# A minibinder against the helical face of a copper-binding protein

A glycine lies in the middle of the binding site on this four-helix bundle copper-binding protein from Pseudomonadota. Having no side chain, it leaves the helix backbone exposed amid alanines, valines and charged residues.

Target sequence: MPGVRQTAALQGCIVDCLECYSLCKQEAMNRCLEAGGPHVRPDHFRLMDDCAGICRTAADFMLSSSSFYPKVCAVCAEICDACAQSCEDIGGMDDCARACRGCAQSCRRLELPPSRGQRFG

Starting minibinder, 94 residues: MSASERLMRFANEALKIPPDDSEGYRRALDEIEDILEDADELGGVVDLAVEAYMRLRKVEKAARMGRPNAREEAERFRAQLRRVKAKLRADAAQ

Structure prediction before any mutation:
């Protein structure tokens, strides 16, 4: 069984992923579609959809205790960072950008955290 | 340094984090996660420390998202840190 640190980090990451999924999906399918223009540019819209999908998937793998969840979390972190960057570039999407950045950080804590001596502050 | 000493030092430093300093809270998350890796060395304070960690996640998110409850979450986190310190002091006196 995972230790106390791993269990607490895992629980928190599940919550973060579900909230990020919900926000990205709501923003893409409502606010972005209503706004048009840069908000529905294919590269941005695909990243929003990718981010929502991977966050939901990562939560599923963590909830099921899949031995593959660290790899899924690594991909989730990468996609969330890309989505956050896209949100920052187009502007007016601060909530989504901040949620994606936080989710990426949470996922990175689970992908294969560095040892204490290799920690970068 | 023992896990208990690290936790006391962590609590003292985390009480200094300004209420809306999301970056400060994020760095504190890294530190308490390292301390909790040695949770079996913490004895009876471990449950209080885990609760402090969960409140820290909430205040970090509230600060990062700019939510109106960020100051309230910061106060709850600080209260939990004081409970951790009190337990550590009580254990050291035994």
């Amino acid at each position: 069984m995972p230790g106390v640190r791993q269990t607490a980090a895992l629980q928190g990451c599940i919550v973060d992923c579900l909230e990020c999924y919900s926000l990205c999906k709501q923003e893409a399918m409502n606010r972005c579609l209503e706004a048009g223009g840069p908000h529905v540019r294919p590269d941005h819209f695909r990243l929003m959809d990718d981010c929502a999908g991977i966050c939901r998937t990562a939560a599923d793998f963590m909830l099921s205790s899949s031995s593959f969840y660290p790899k899924v979390c690594a991909v989730c972190a990468e996609i969330c960072d890309a989505c956050a960057q896209s949100c920052e570039d187009i502007g007016g999407m601060d909530d989504c950008a901040r949620a994606c950045r936080g989710c990426a950080q949470s996922c990175r804590r689970l992908e294969l955290p560095p040892s204490r001596g290799q920690r970068f502050g | 340094m023992s896990a208990s000493e690290r936790l006391m030092r962590f609590a003292n430093e985390a009480l200094k984090i300004p209420p809306d300093d999301s970056e400060g809270y994020r760095r504190a998350l890294d530190e308490i996660e390292d301390i909790l890796e040695d949770a079996d060395e913490l004895g009876g304070v471990v449950d209080l420390a885990v609760e402090a960690y969960m409140r820290l996640r909430k205040v970090e998110k509230a600060a990062r998202m700019g939510r109106p409850n960020a100051r309230e979450e910061a106060e709850r986190f600080r209260a939990q840190l004081r409970r951790v310190k009190a337990k550590l002091r009580a254990d050291a006196a035994q």

In the starting design, the binder's third helix reached that glycine, target G12, with R57. Along the same helix, V46 and V50 met target V4, Y53 covered target A8 and A9, K61 paired with target D16 and E19, and R64 and M65 lay near target R98. The binder's second helix offered D30, E33 and E37 to the target's R5 and R109.

All structures and binding effects here were computed, not measured, and may be mistaken. Each design was made from the best one so far, the incumbent, and compared with it.

## G66R

Binder G66, in the loop after the third helix, had no lasting contact with the target. Replacing it with arginine was predicted to be helpful, and the design became the incumbent. R66 lay against target R98 despite their like charges, while binder A39 lost touch with target V4. The added packing may have outweighed the repulsion.

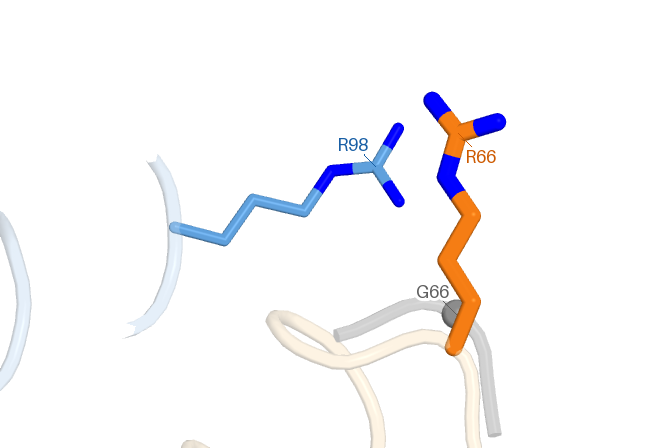
G66R beside target R98, with the old residue in gray, the new side chain in orange and the target in blue. Throughout, dashed lines are the polar contacts of just the one model drawn; the text counts only contacts that most of the models share.

## D40Q and R64M

Binder D40, on the second helix, had no regular partner, whereas R64 hydrogen-bonded to the backbone of target R98 and rested against R98 and G102. Together, the replacements were predicted to be very harmful. No reliable binding arrangement emerged. Methionine's side chain cannot donate that hydrogen bond, a plausible cost, but the effects of the two replacements were not separated.

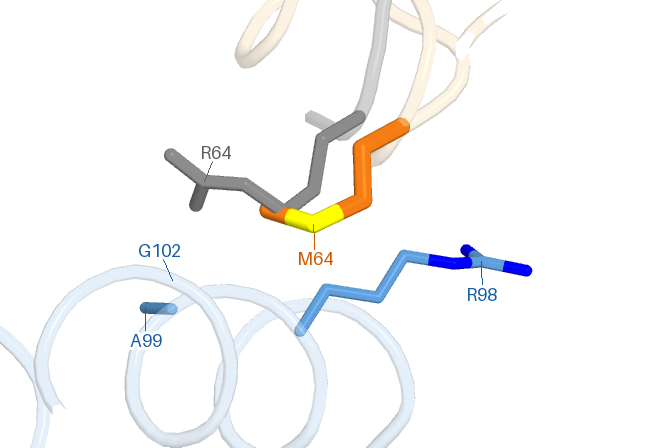
R64M with target R98, A99 and G102.

## L36F

Binder L36, on the second helix, leaned against target R5. Phenylalanine here was predicted to be harmful. The ring still met R5, but binder M54 lost its contact with target A8, suggesting that the extra bulk disturbed the fit nearby.

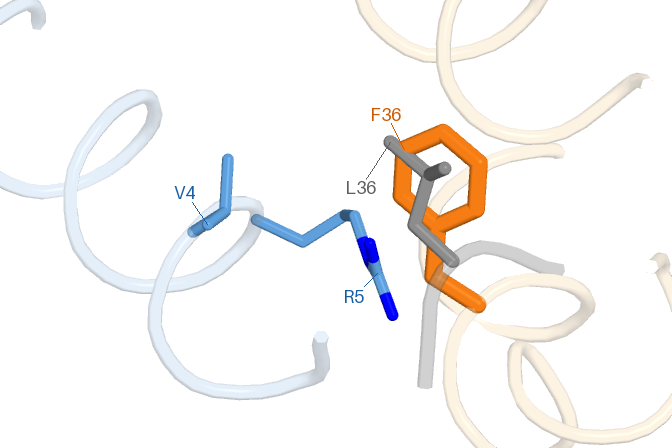
L36F near target V4 and R5.

## Y53I

Isoleucine replaced binder Y53, whose ring covered target A8 and A9. The predicted effect was very harmful, and the binder could not be placed with confidence. Alanines leave a shallow surface that suits a broad ring, and the shorter, branched isoleucine probably could not span it.

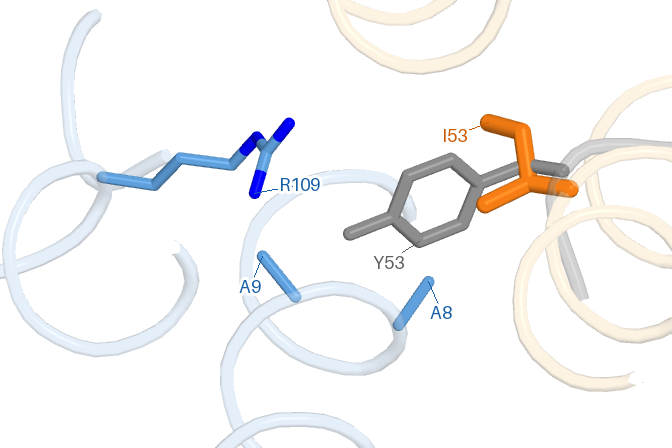
Y53I with target A8, A9 and R109.

## E33D and R64L

Binder E33 lay against target R5 and R109 and formed a salt bridge with the latter, while binder R64 held the backbone of target R98. Shortening the first to aspartate and making the second leucine was predicted to be severely harmful. The complex became uncertain. Lost reach, a lost hydrogen bond or both could have been responsible.

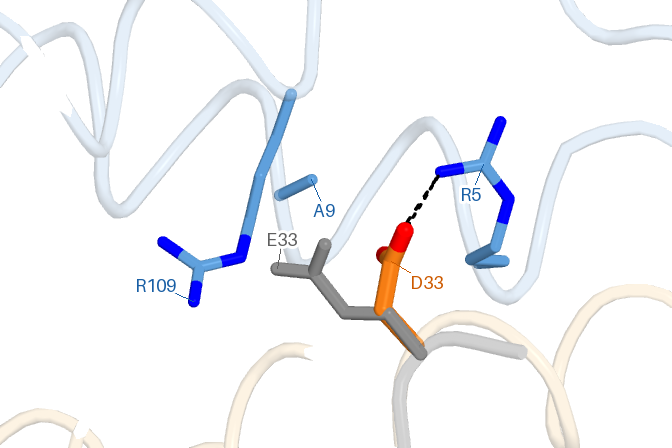
E33D among target R5, A9 and R109.

## V50F

On the third helix, binder V50 made a nonpolar contact with target V4. Enlarging it to phenylalanine was predicted to be harmful. F50 found no consistent partner; elsewhere, binder D34 gained a salt bridge to target R109 and binder E37 lost a hydrogen bond to target S115. The ring may have been too large to sit where valine had.

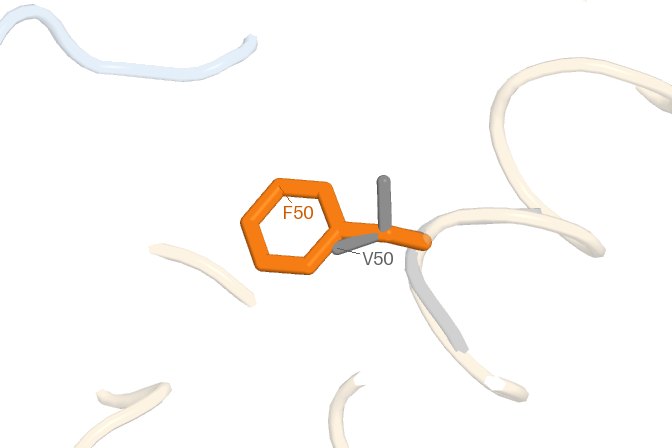
V50F, with the old binder laid onto the new pose and no target residue near enough to draw.

## Y53E

This design exchanged binder Y53, over target A8 and A9, for glutamate. It was predicted to be a very harmful replacement, with no dependable model of the complex. Alanine methyl groups cannot compensate a carboxylate for lost water, which probably added to the cost of removing the ring.

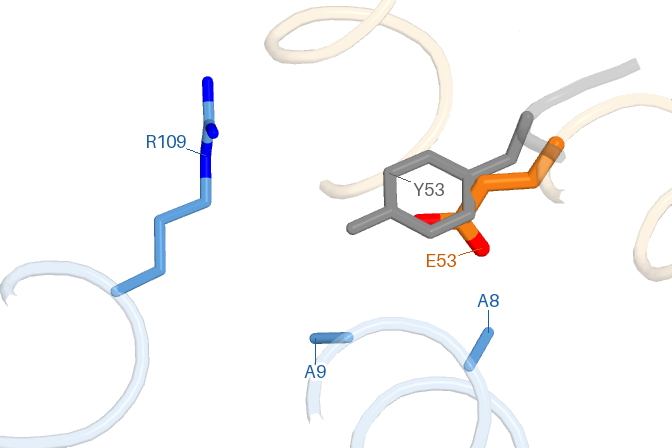
Y53E with target A8, A9 and R109.

## E33A

Binder E33, which touched target R5 and paired with target R109, was cut back to alanine. The truncation was predicted to be harmful and left the binder's placement in doubt. Alanine gives up both the charge and most of the packing surface, so this design alone could not show which mattered.

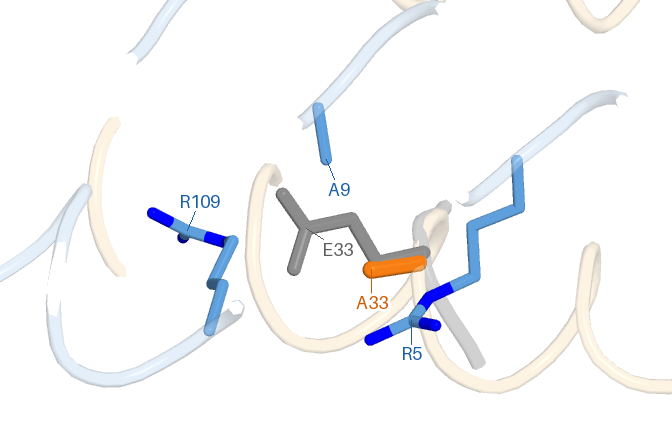
E33A among target R5, A9 and R109.

## E37L and R64S

Binder E37 formed salt bridges with target R5 and R119 and a hydrogen bond with target S115; binder R64 met target R98 and G102. Leucine and serine in their places were predicted to be very harmful. Again no trustworthy complex emerged. Every design lacking R64 fared this badly, which suggested that it mattered, although each carried a second replacement.

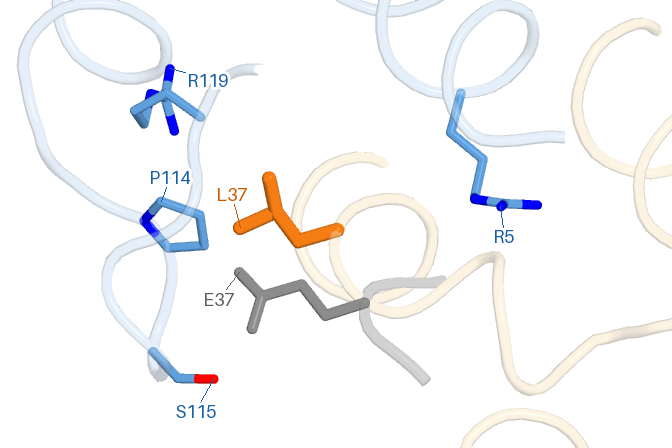
E37L near target R5, P114, S115 and R119.

## R26N and E37D

On the binder's second helix, R26 rested against target Q105, and E37 reached target R5, S115 and R119. Shortening them to asparagine and aspartate was predicted to be helpful, and both joined R66 in the new incumbent. N26 hydrogen-bonded to target R109 through its backbone and side chain, while D37 had no persistent contact in this model. The new bonds may have repaid the lost salt bridges, but neither replacement was tested alone.

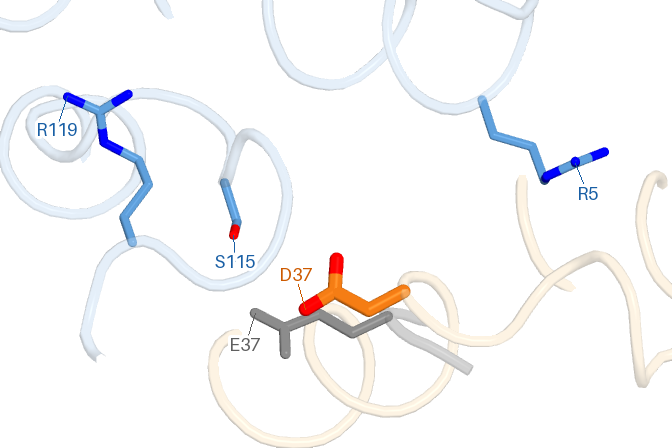
E37D near target R5, S115 and R119.

## E33L

Leucine replaced binder E33, which in the incumbent lay along target R109 and formed a salt bridge with it. This was predicted to be very helpful and was carried forward. L33 nestled against target R5, A9 and R109, although binder Y53, M54 and R57 lost contacts with target A9, A8 and S106, respectively.

Arginine has a hydrocarbon stem beneath its charged tip, and stems flanking an alanine can make a nonpolar niche. Read alongside E33A, the result suggested that filling this niche mattered more than pairing charges.

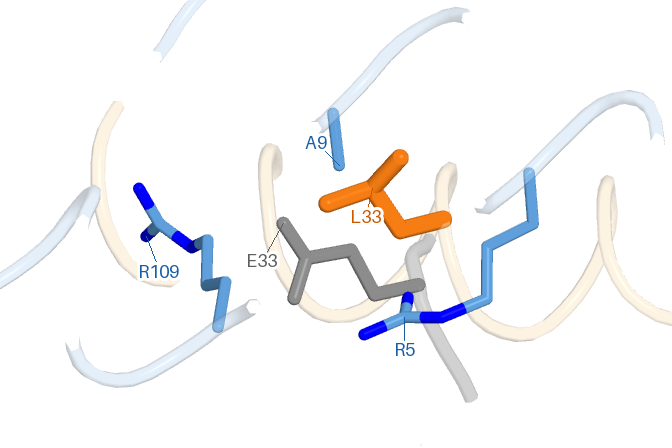
E33L among target R5, A9 and R109.

## A39L

Binder A39, late in the second helix, touched target V4 in the incumbent. The larger leucine was predicted to be harmful. It met the same valine, while binder L33 lost contact with target R109. Added bulk may have nudged the helix out of its seat.

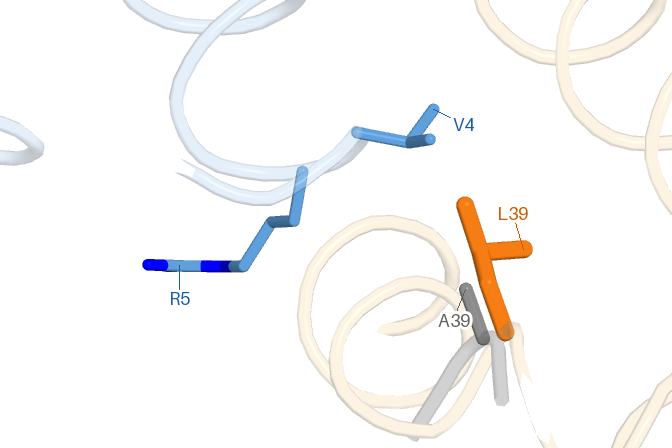
A39L beside target V4 and R5.

## L36K

Binder L36, now against both target V4 and R5, became lysine. The prediction was of a very harmful change. K36 kept only R5; binder D37 lost a contact it had by then made with R5, and binder A39 left V4, though binder Y53 regained target A9. A positive charge was probably ill suited to a spot between a valine and an arginine.

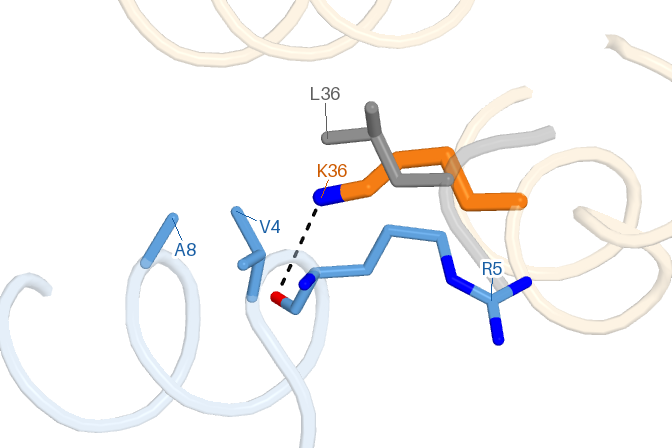
L36K with target V4, R5 and A8.

## D34N

Binder D34, on the second helix, only grazed target R5. Its neutral counterpart, asparagine, was predicted to be harmless but no improvement, so the incumbent stayed. N34 brushed R5 just as lightly, and the charge at this peripheral position appeared to matter little.

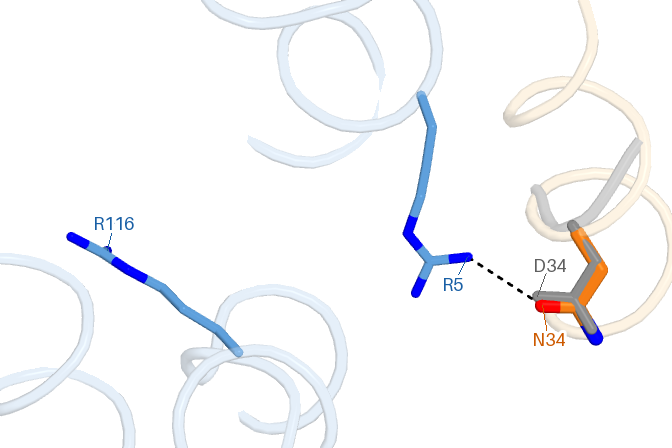
D34N near target R5 and R116.

## R66E

Glutamate reversed the charge of binder R66, which lay against the likewise positive target R98. The reversal was predicted to be very harmful. Yet E66 formed a salt bridge with R98, and binder R64 gained a backbone hydrogen bond to it, while binder M65 lost target A99. That lost packing may have contributed, but the contacts did not readily explain so large a penalty.

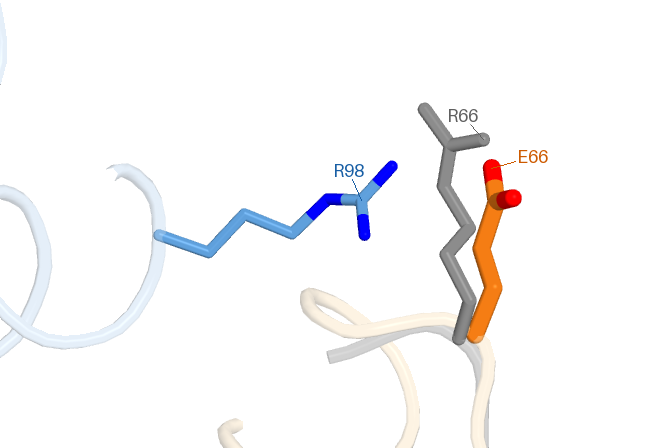
R66E beside target R98.

## Y25L and M65N

Binder Y25, on the second helix, made no sustained contact with the target, whereas binder M65 spread across target D95, R98 and A99. The paired replacements were predicted to be strongly harmful. L25 also lacked a partner, and N65 merely skimmed D95 and R98. Binder M54 regained target A8, and binder R64 added a backbone hydrogen bond to R98. A short, polar amide probably could not supply methionine's packing, though losing Y25 might also have affected the binder's fold.

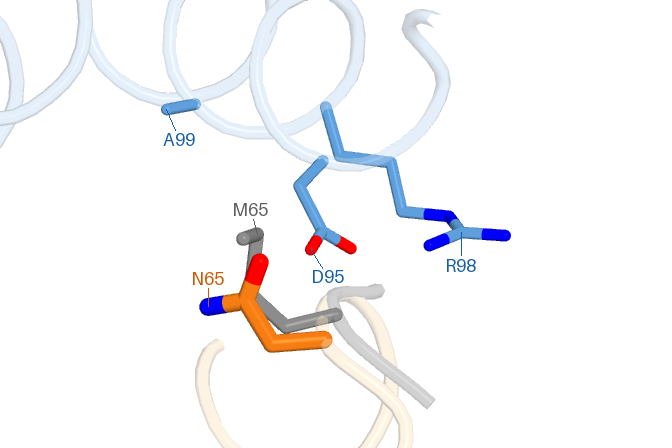
M65N with target D95, R98 and A99.

## A39I and Y53K

Binder A39 touched target V4, and binder Y53 covered target A8. Introducing isoleucine and lysine was predicted to be very harmful, and no convincing binding geometry remained. Both enlarging position 39 and removing the ring at 53 had been unfavorable in earlier designs, so either could have contributed.

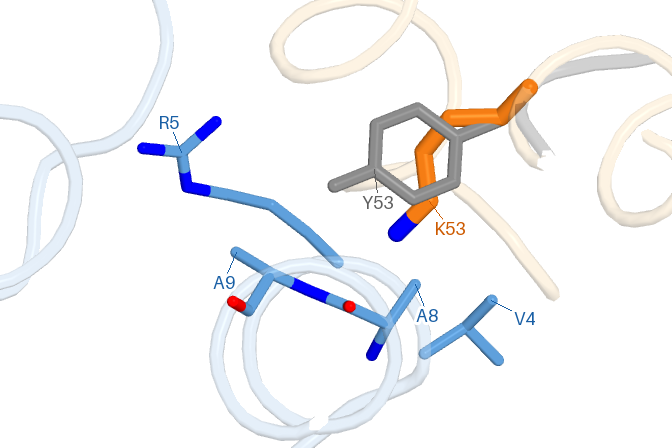
Y53K, with the variant laid onto the earlier design's pose, near target V4, R5, A8 and A9.

## R57Y

Binder R57 lay over target G12, hydrogen-bonded to its backbone and formed a salt bridge with target D16. Tyrosine was predicted to be harmful here. Y57 nevertheless rested on G12 and D16 and hydrogen-bonded to target D16, S106 and the backbone of G12 and C13. Binder Y53 and M54 also gained contacts with target A9 and Q11, respectively. These additions apparently did not make up for the lost charge pair.

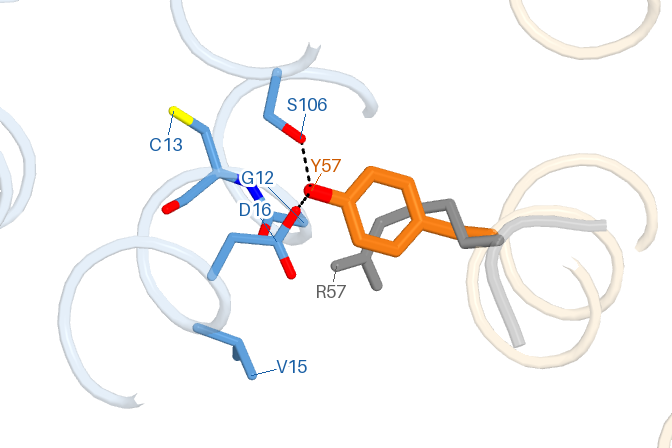
R57Y with target G12, C13, V15, D16 and S106.

## G66R, R26N, E37D and E33L together

The best design carried these four replacements. It was predicted to be far better than the start, with a confidently modelled interface.

Final sequence: MSASERLMRFANEALKIPPDDSEGYNRALDEILDILDDADELGGVVDLAVEAYMRLRKVEKAARMRRPNAREEAERFRAQLRRVKAKLRADAAQ

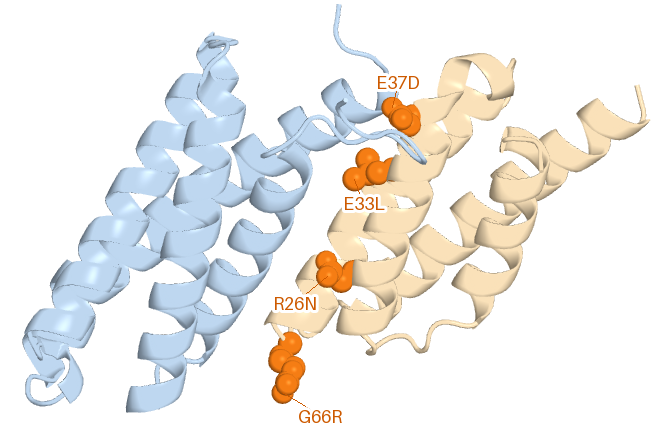
The whole final complex, with the target in pale blue, the binder in pale orange and side chains that differ from the start as orange spheres.

## What the target wanted from a binder

On the binder's second helix, the predictions favored nonpolar side chains of closely matched size: leucine at 33 among target R5, A9 and R109, leucine at 36 against target V4 and R5, and a small alanine at 39. Polar residues bordered this patch, with binder N26 and D30 engaging target R109 and binder D37 hydrogen-bonding to target S115, though their separate contributions were unknown.

On the third helix, they favored tyrosine at 53 over target A8 and arginine at 57 linking the exposed backbone of target G12 to D16. Binder K61 paired with target D16 and E19 but was never varied. Around target R98, the preferred binder residues were R64, M65 and the loop's R66, the first two supported only by paired replacements.

The predictions argued against extra bulk at binder positions 36, 39 and 50, lysine at 36, truncation at 33, loss of the ring at 53 and glutamate at 66. A salt bridge or added hydrogen bonds did not by themselves signal better predicted binding, and beside this target's arginines, close packing could count for more than an opposite charge.